The starting design is a 78-residue minibinder that lies against a bacterial YjbQ family protein, pairing its own strands with those of the target.

Target sequence: MGLLHLFIQHTSASLTINENADPDVRGDFERFFNHAVPENAPYYVHLDEGSDDMPAHLKSSLLGCSLTLPVSNGRLNLGTWQGIYLCEHRNHGGSRRLVLTLQGESA

Starting binder sequence: RKITYRVKANGVIAKLIIEDVEPGIYLLDVEFDDSEESLRPFRILELNRPIERDEDGNPYPVIAPAPQNPDYEVEEIQ

The predicted pose of the binder on its target:
Amino acid sequence: MGLLHLFIQHTSASLTINENADPDVRGDFERFFNHAVPENAPYYVHLDEGSDDMPAHLKSSLLGCSLTLPVSNGRLNLGTWQGIYLCEHRNHGGSRRLVLTLQGESA
Amino acid sequence: RKITYRVKANGVIAKLIIEDVEPGIYLLDVEFDDSEESLRPFRILELNRPIERDEDGNPYPVIAPAPQNPDYEVEEIQ
């Protein structure tokens, strides 16, 4: 019994839990967040790193950078339909690094 | 101890399996496919949550599109 902590070491990618079954949920996530946090909004002043950079920062903060998940019997004890989403918010984000901390007792 | 897993995200689903993994700190590097047709703001990779197992006890995604065979690179960092 224990915990798995996931932490993404980036400001332009994020972690969250949502449905693992219907791919339409992932498509709706993409459409919603790209609409809610557009590129080139007139109130952005952080402009030097491309038009997708400031939106990626905002999406990252809205969704979050860490998860703590229950572990039992050597497995993630998630609901049947819960998946771990790694969300990439940049067009050219490169490699994304996560720190995974597995803690607990083997019983 | 640190163990690094590197995952190339060629599709919507990857497999992160923690069975028989000892407590500790691990690094996972994920690289999304950078082909022109894959580039877009906001892409999601499911890291894990196999719902069923095959005849050999290996987890696989349920209700996913045709099975994906992502490239995994595993590197242990001391």
């Amino acid at each position: 019994m224990g915990l798995l902590h996931l932490f993404i070491q980036h400001t332009s990618a994020s972690l969250t839990i949502n449905e693992n079954a219907d791919p339409d949920v992932r498509g709706d996530f993409e459409r919603f967040f790209n609409h809610a946090v557009p590129e080139n909004a007139p109130y952005y002043v952080h402009l030097d790193e491309g038009s997708d950079d400031m939106p990626a920062h905002l999406k990252s903060s809205l969704l979050g950078c860490s998860l703590t998940l229950p572990v039992s019997n050597g497995r993630l004890n998630l609901g049947t339909w819960q998946g771990i989403y790694l969300c990439e918010h940049r067009n050219h984000g490169g490699s994304r690094r996560l720190v995974l901390t597995l803690q607990g007792e083997s019983a | 101890r640190k163990i690094t897993y590197r995952v190339k995200a060629n599709g919507v689903i990857a497999k992160l399996i923690i069975e028989d993994v000892e407590p500790g700190i691990y690094l996972l590097d994920v690289e999304f496919d950078d082909s022109e047709e894959s580039l877009r703001p906001f892409r999601i990779l499911e890291l894990n949550r196999p719902i069923e197992r095959d005849e050999d006890g290996n987890p696989y995604p349920v209700i996913a599109p045709a099975p994906q065979n992502p490239d995994y690179e595993v590197e242990e960092i001391q």

Two stretches of the binder do most of the pairing. Binder residues 24 to 30 form backbone hydrogen bonds with target Leu102, Leu100, Leu98 and Arg96, while binder residues 43 to 47 do the same with target Glu88, Leu86 and Ile84. From the second stretch, Phe42 and Ile44 reach toward the target's helices. All structures and binding effects here come from computed models of the interface, and none has been measured.

## Mutant 1: V30I

It seems that V30I, placed in the starting design, is inconsequential for predicted binding. Like valine, isoleucine in this binder strand rests against target Leu86 and forms a backbone hydrogen bond with target Arg96. The extra carbon finds no new partner, and the binder keeps Val30.

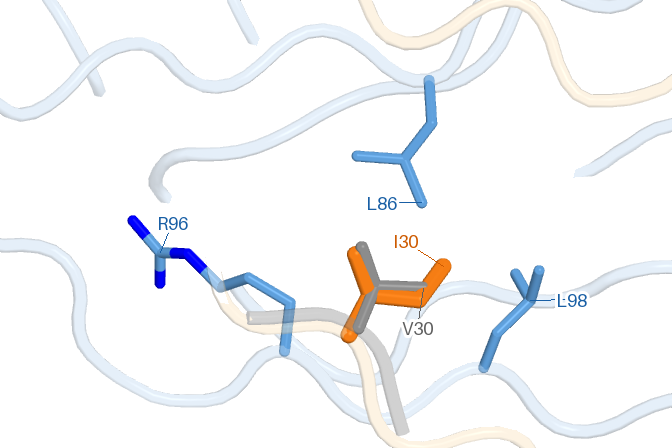
V30I is shown with the old side chain in gray, the new one in orange, and target Leu86, Arg96 and Leu98 in blue. Throughout, dashed lines are the polar contacts of just the one model drawn; the description keeps to bonds found in a majority of the models.

## Mutant 2: Y26F

The Y26F mutation greatly boosts predicted affinity for the target. Binder residue 26 keeps its backbone hydrogen bond to target Leu100, and its ring now lies against that leucine too. Removing the hydroxyl probably suits these nonpolar surroundings. Elsewhere, binder Ile51, Pro59 and Ile63 gain contacts while binder Ile18 loses some. This becomes the best design so far.

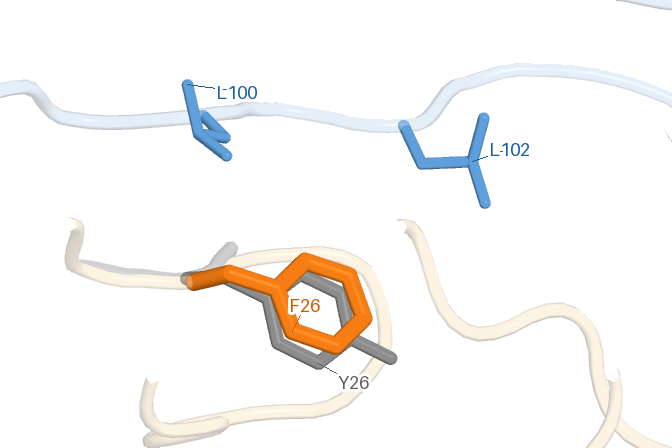
Y26F is shown with target Leu100 and Leu102.

## Mutant 3: E31D+L45V+R49H+R53M

The thing to know about E31D+L45V+R49H+R53M is that it strengthens the modelled interaction. Binder Asp31 hydrogen-bonds to target Ser95, which the longer glutamate only leaned against. Binder Val45 preserves the contacts with target Leu86, and binder residues 49 and 53 only graze the target before and after. The new hydrogen bond may explain the gain, but no mutation is tested alone. All four are carried forward.

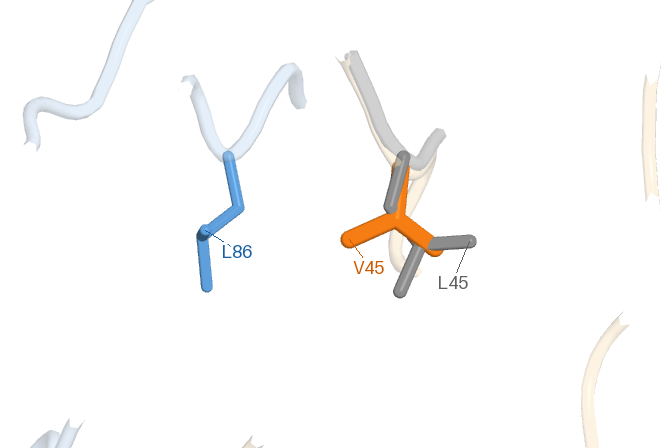
L45V is shown beside target Leu86.

## Mutant 4: F26L+L28Q+D34Q+E46D

In the best design so far, F26L+L28Q+D34Q+E46D seems highly unfavorable to predicted binding. The mutant cannot be placed reliably on the target, so only the old contacts offer clues. Binder Phe26 and Leu28 together cover target Leu98, Leu100 and Leu102, binder Glu46 meets target Asn20, and binder Asp34 is peripheral. A polar glutamine among the leucines is a plausible cost, though the other changes may contribute. None is kept.

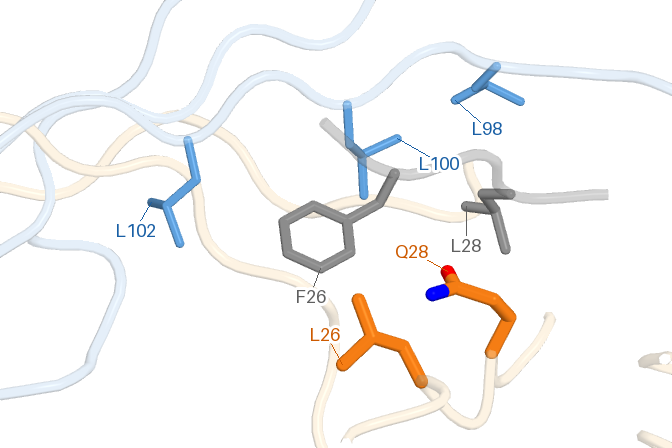
F26L+L28Q is shown with the mutant laid onto the earlier design's pose, near target Leu98, Leu100 and Leu102.

## Mutant 5: F26I+R43Y

The F26I+R43Y pair compromises predicted affinity. Binder Ile26 still meets target Leu100 but loses the ring's contact with target Leu102. Binder Tyr43 gives up arginine's hydrogen bonds to the backbone of target Arg90 and Asn91. The pose also shifts, so that binder residue 43 pairs with target Leu86 instead of Glu88. Either mutation could be responsible, and both are dropped.

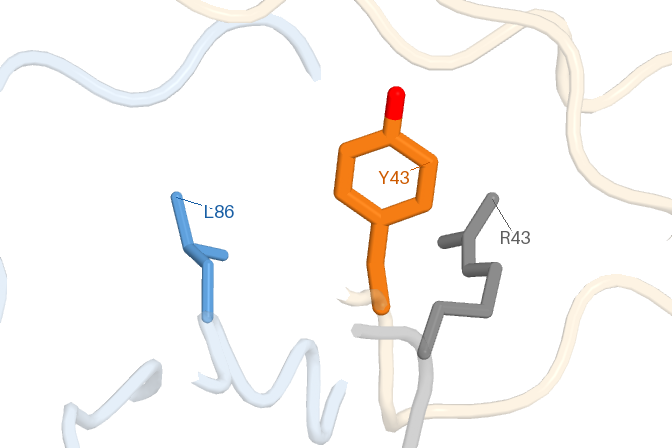
R43Y is shown near target Leu86, with the old binder laid onto the new pose.

## Mutant 6: V45L

The point about V45L is that it strengthens the predicted interaction. The restored leucine keeps the backbone hydrogen bond to target Leu86, though it lacks valine's side-chain contact there. The benefit may come from how the whole strand settles: binder Phe42, Ile44 and Glu46 gain contacts with target Lys59, Phe29 and Gly83, respectively, although Phe42 loses a backbone hydrogen bond. Leu45 is kept, showing that a successful group of mutations can include one worth undoing.

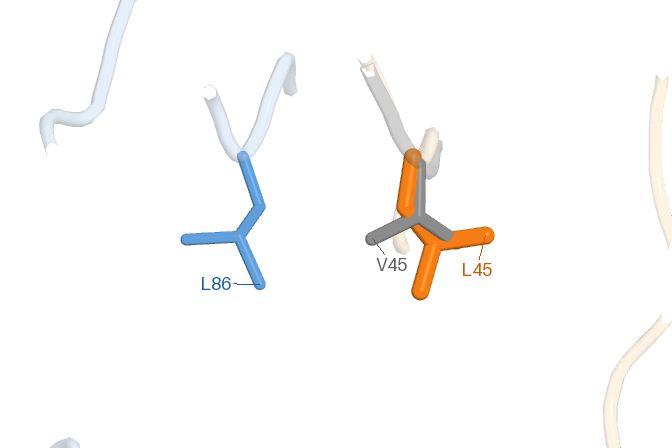
V45L is shown next to target Leu86.

## Mutant 7: R43M+P50L

It seems that R43M+P50L is unfavorable to modelled binding. Binder Met43 retains the contacts with target Glu88, but its side chain cannot donate hydrogen bonds to the backbone of target Arg90 and Asn91. In a binder loop, residue 50 goes from brushing target Gly74 to having no consistent partner. Losing the arginine is the likelier cause, although replacing proline could also loosen the loop. Neither mutation is kept.

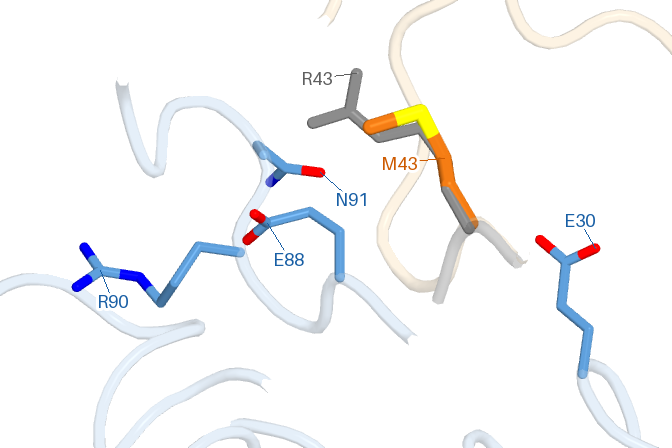
R43M is shown with target Glu30, Glu88, Arg90 and Asn91.

## Mutant 8: L45A+N69D

The L45A+N69D pair severely compromises computed affinity. Binder Ala45 keeps the backbone bond to target Leu86, while Asp69, in a binder loop, gains a contact with target Asn20 and a salt bridge to target Arg26. That arginine also pairs with binder Glu46 and loses its hydrogen bond to binder Asn10. These contacts do not explain so large a drop; alanine may be too small to support the strand. The pair is set aside.

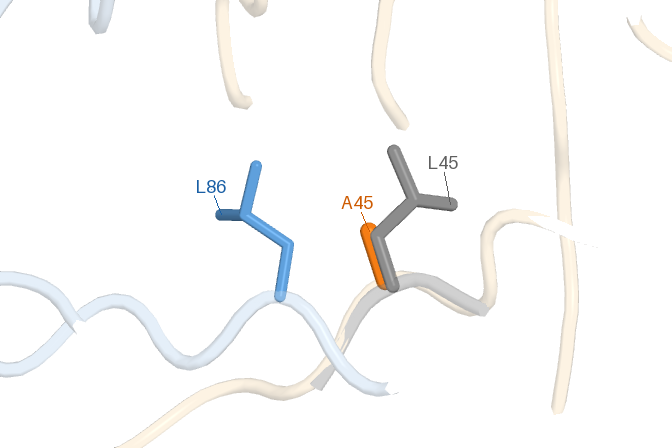
L45A is shown with target Leu86.

## Mutant 9: H49L+M53R

What matters about H49L+M53R is that it strengthens the predicted interaction. The restored binder Arg53 hydrogen-bonds to the backbone of target Ser106, whereas methionine had no stable contact. At binder loop position 49, histidine's contact with target Leu4 gives way to light contacts with target Leu4, Leu6, Leu76 and Ile84. Leucine may suit this greasy patch, but its share of the gain is unknown. Both mutations enter the best design so far.

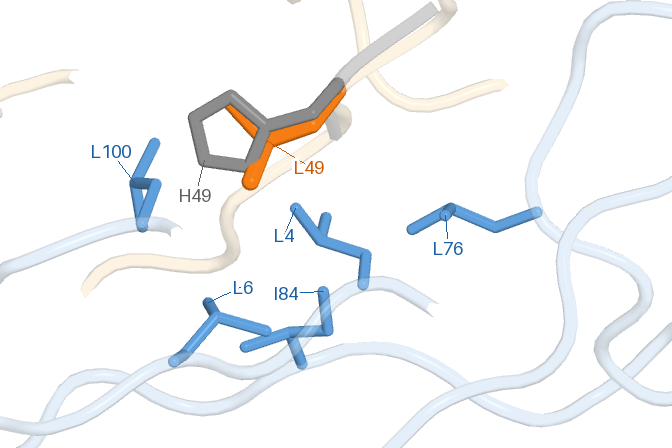
H49L is shown among target Leu4, Leu6, Leu76, Ile84 and Leu100.

## Mutant 10: I44R

Placed in the best design so far, I44R appears unfavorable to predicted binding. Binder Ile44 nestles against target Arg26, Phe29 and Tyr85. Arginine keeps only Phe29 of these, adding target Cys87 and a salt bridge to target Glu30, while binder Leu39 and Arg40 lose contacts with the target loop at Asn91 and His92. The new charge pair apparently cannot repay the disturbed fit, so Ile44 stays.

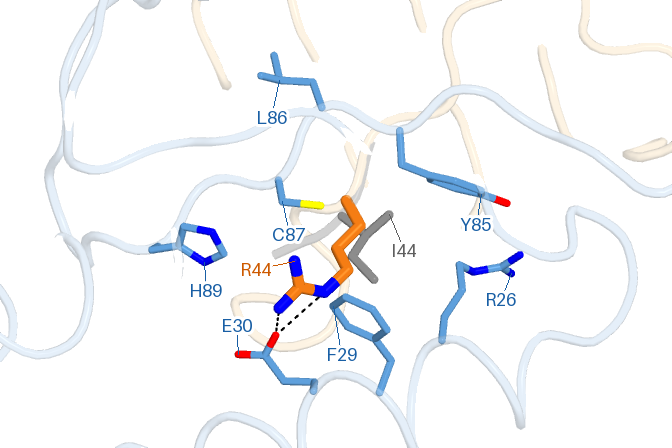
I44R is shown with target residues including Arg26, Phe29, Glu30, Tyr85 and Cys87.

## Mutant 11: I25L

The I25L mutation spares predicted affinity. Although it sits in a pairing strand, binder residue 25 only skims target Val99, Leu100 and Thr101 with either side chain. Exchanging similar residues at so loose a contact probably changes little, and Ile25 remains.

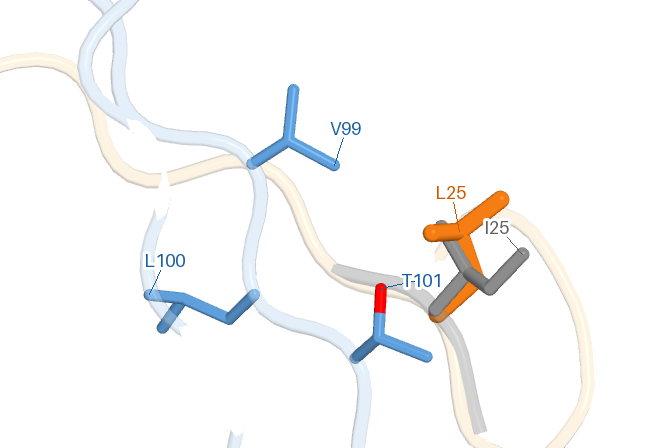
I25L is shown beside target Val99, Leu100 and Thr101.

## Mutant 12: L49R+R53W

The thing to know about L49R+R53W is that it greatly weakens the modelled interaction. Binder Arg49 brings a charge to the nonpolar patch and brushes only target Leu76. Binder Trp53 leans on target Gly74 and gives up the hydrogen bond to target Ser106. Farther away, binder Leu28 loses contact with target Leu100. Both mutations may contribute, and neither is carried forward.

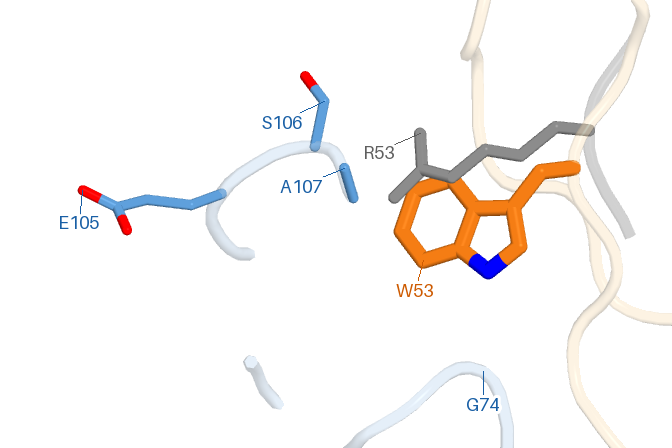
R53W is shown with target Gly74, Glu105, Ser106 and Ala107.

## Mutant 13: I51S

It seems that I51S makes little difference to predicted binding. Serine in this binder strand preserves the backbone hydrogen bond and close contact with target Gly74, but no longer reaches target Leu102. This suggests that the backbone matters more here than the side chain. The binder keeps Ile51.

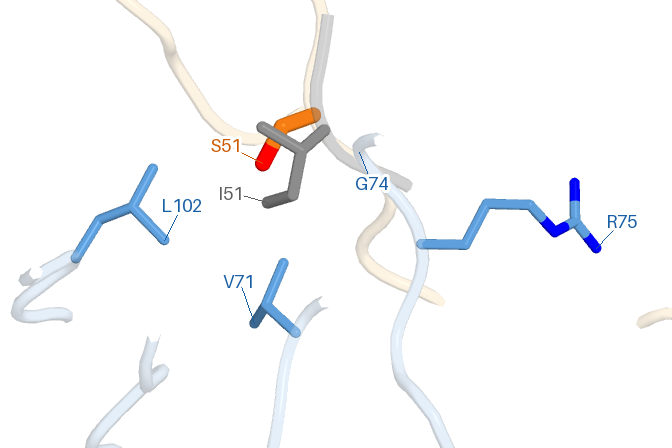
I51S is shown near target Val71, Gly74, Arg75 and Leu102.

## Mutant 14: F42L

The F42L mutation leaves computed affinity about where it was. Binder Leu42 still meets target Phe29, Glu30, Cys87 and His89, but loses the ring's reach to target Phe33, Lys59 and Leu63. A smaller hydrophobic residue apparently fills enough of this pocket. With no gain from the change, Phe42 stays.

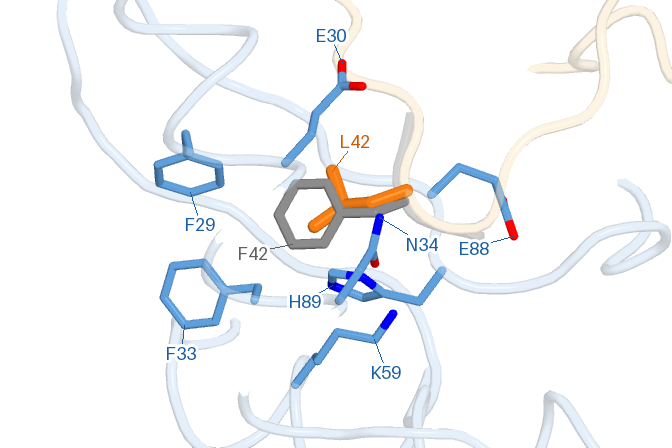
F42L is shown with target residues including Phe29, Glu30, Phe33, Lys59 and His89.

## Mutant 15: F26V+L27F+L45G+P59A

The point about F26V+L27F+L45G+P59A is that it sharply weakens the predicted interaction. Binder Val26 and Ala59 both lose close contact with target Leu102, while binder Phe27 meets target Arg97 and Val99 just as leucine did. Binder Gly45 retains its backbone bond to target Leu86, but glycine tends to destabilize strands. Thinner packing and a more flexible strand may combine here, and all four mutations are dropped.

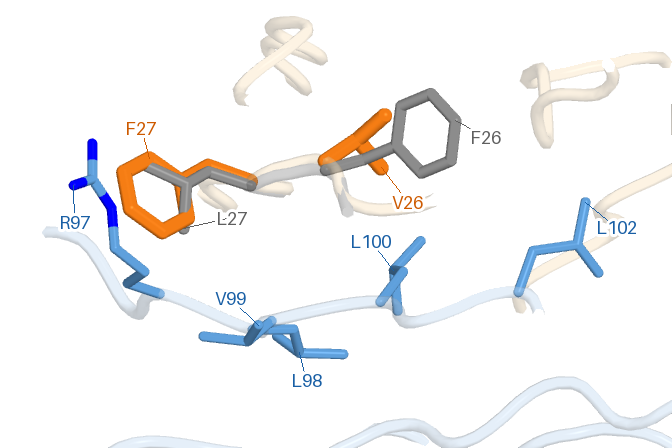
F26V+L27F is shown along target Arg97, Leu98, Val99, Leu100 and Leu102.

## Mutant 16: P41Y

In the best design so far, P41Y seems inconsequential for predicted binding. Proline in this binder loop rests on target Asn34. Tyrosine instead hydrogen-bonds to target Glu39, touches target Asp52 and Asn91, and bonds through its backbone to target Lys59. Meanwhile binder Arg43 loses its hydrogen bond to target Asn91, so gains and losses may cancel. Pro41 is retained.

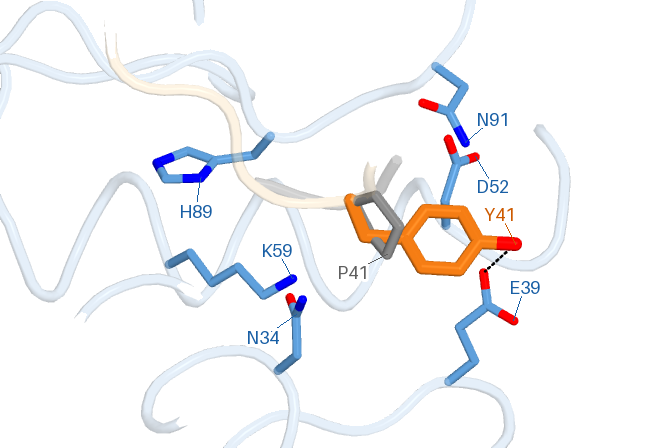
P41Y is shown with target Asn34, Glu39, Asp52, Lys59, His89 and Asn91.

## The overall best design

The best design is mutant 9, which differs from the start by Y26F+E31D+R49L. It is predicted to bind far better than the starting design, and its interface is modelled with confidence.

Final binder sequence: RKITYRVKANGVIAKLIIEDVEPGIFLLDVDFDDSEESLRPFRILELNLPIERDEDGNPYPVIAPAPQNPDYEVEEIQ

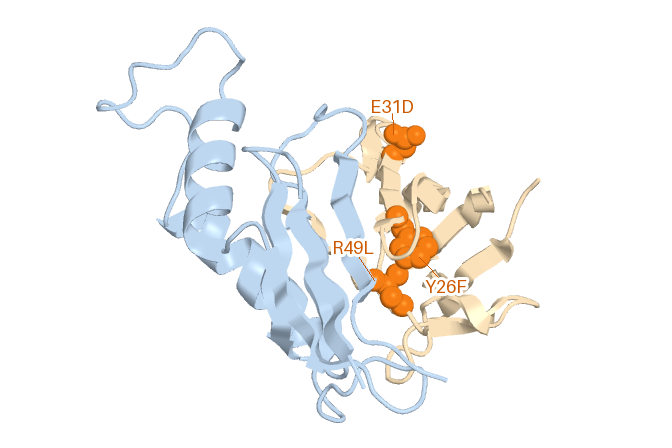
The final complex is shown with the target in pale blue, the binder in pale orange, and the side chains that differ from the start as orange spheres.

## What this target wants

The predictions favor a binder that pairs its backbone with the target strands around Leu86 and Leu100 and covers their leucines with nonpolar side chains. The clearest preferences are phenylalanine over tyrosine at binder position 26 and leucine over valine at 45. Binder Leu28 and Ile44 supply further hydrophobic contact, and position 42 accepts phenylalanine or leucine. Binder Asp31, Arg43 and Arg53 as hydrogen-bonding residues, and Leu49 beside the nonpolar patch, also appear favored, though that evidence comes from combined mutations. Binder positions 25, 30, 41 and 51 tolerate the substitutions tried.

The predictions argue against arginine at binder position 44. Less directly, they argue against losing the ring at 26, a polar residue at 28, losing arginine at 43, alanine or glycine at 45, and arginine at 49 together with tryptophan at 53. New salt bridges appear in several mutants expected to bind worse, so the models favor preserving the hydrophobic fit and the hydrogen bonds to the target's backbone over adding charge pairs.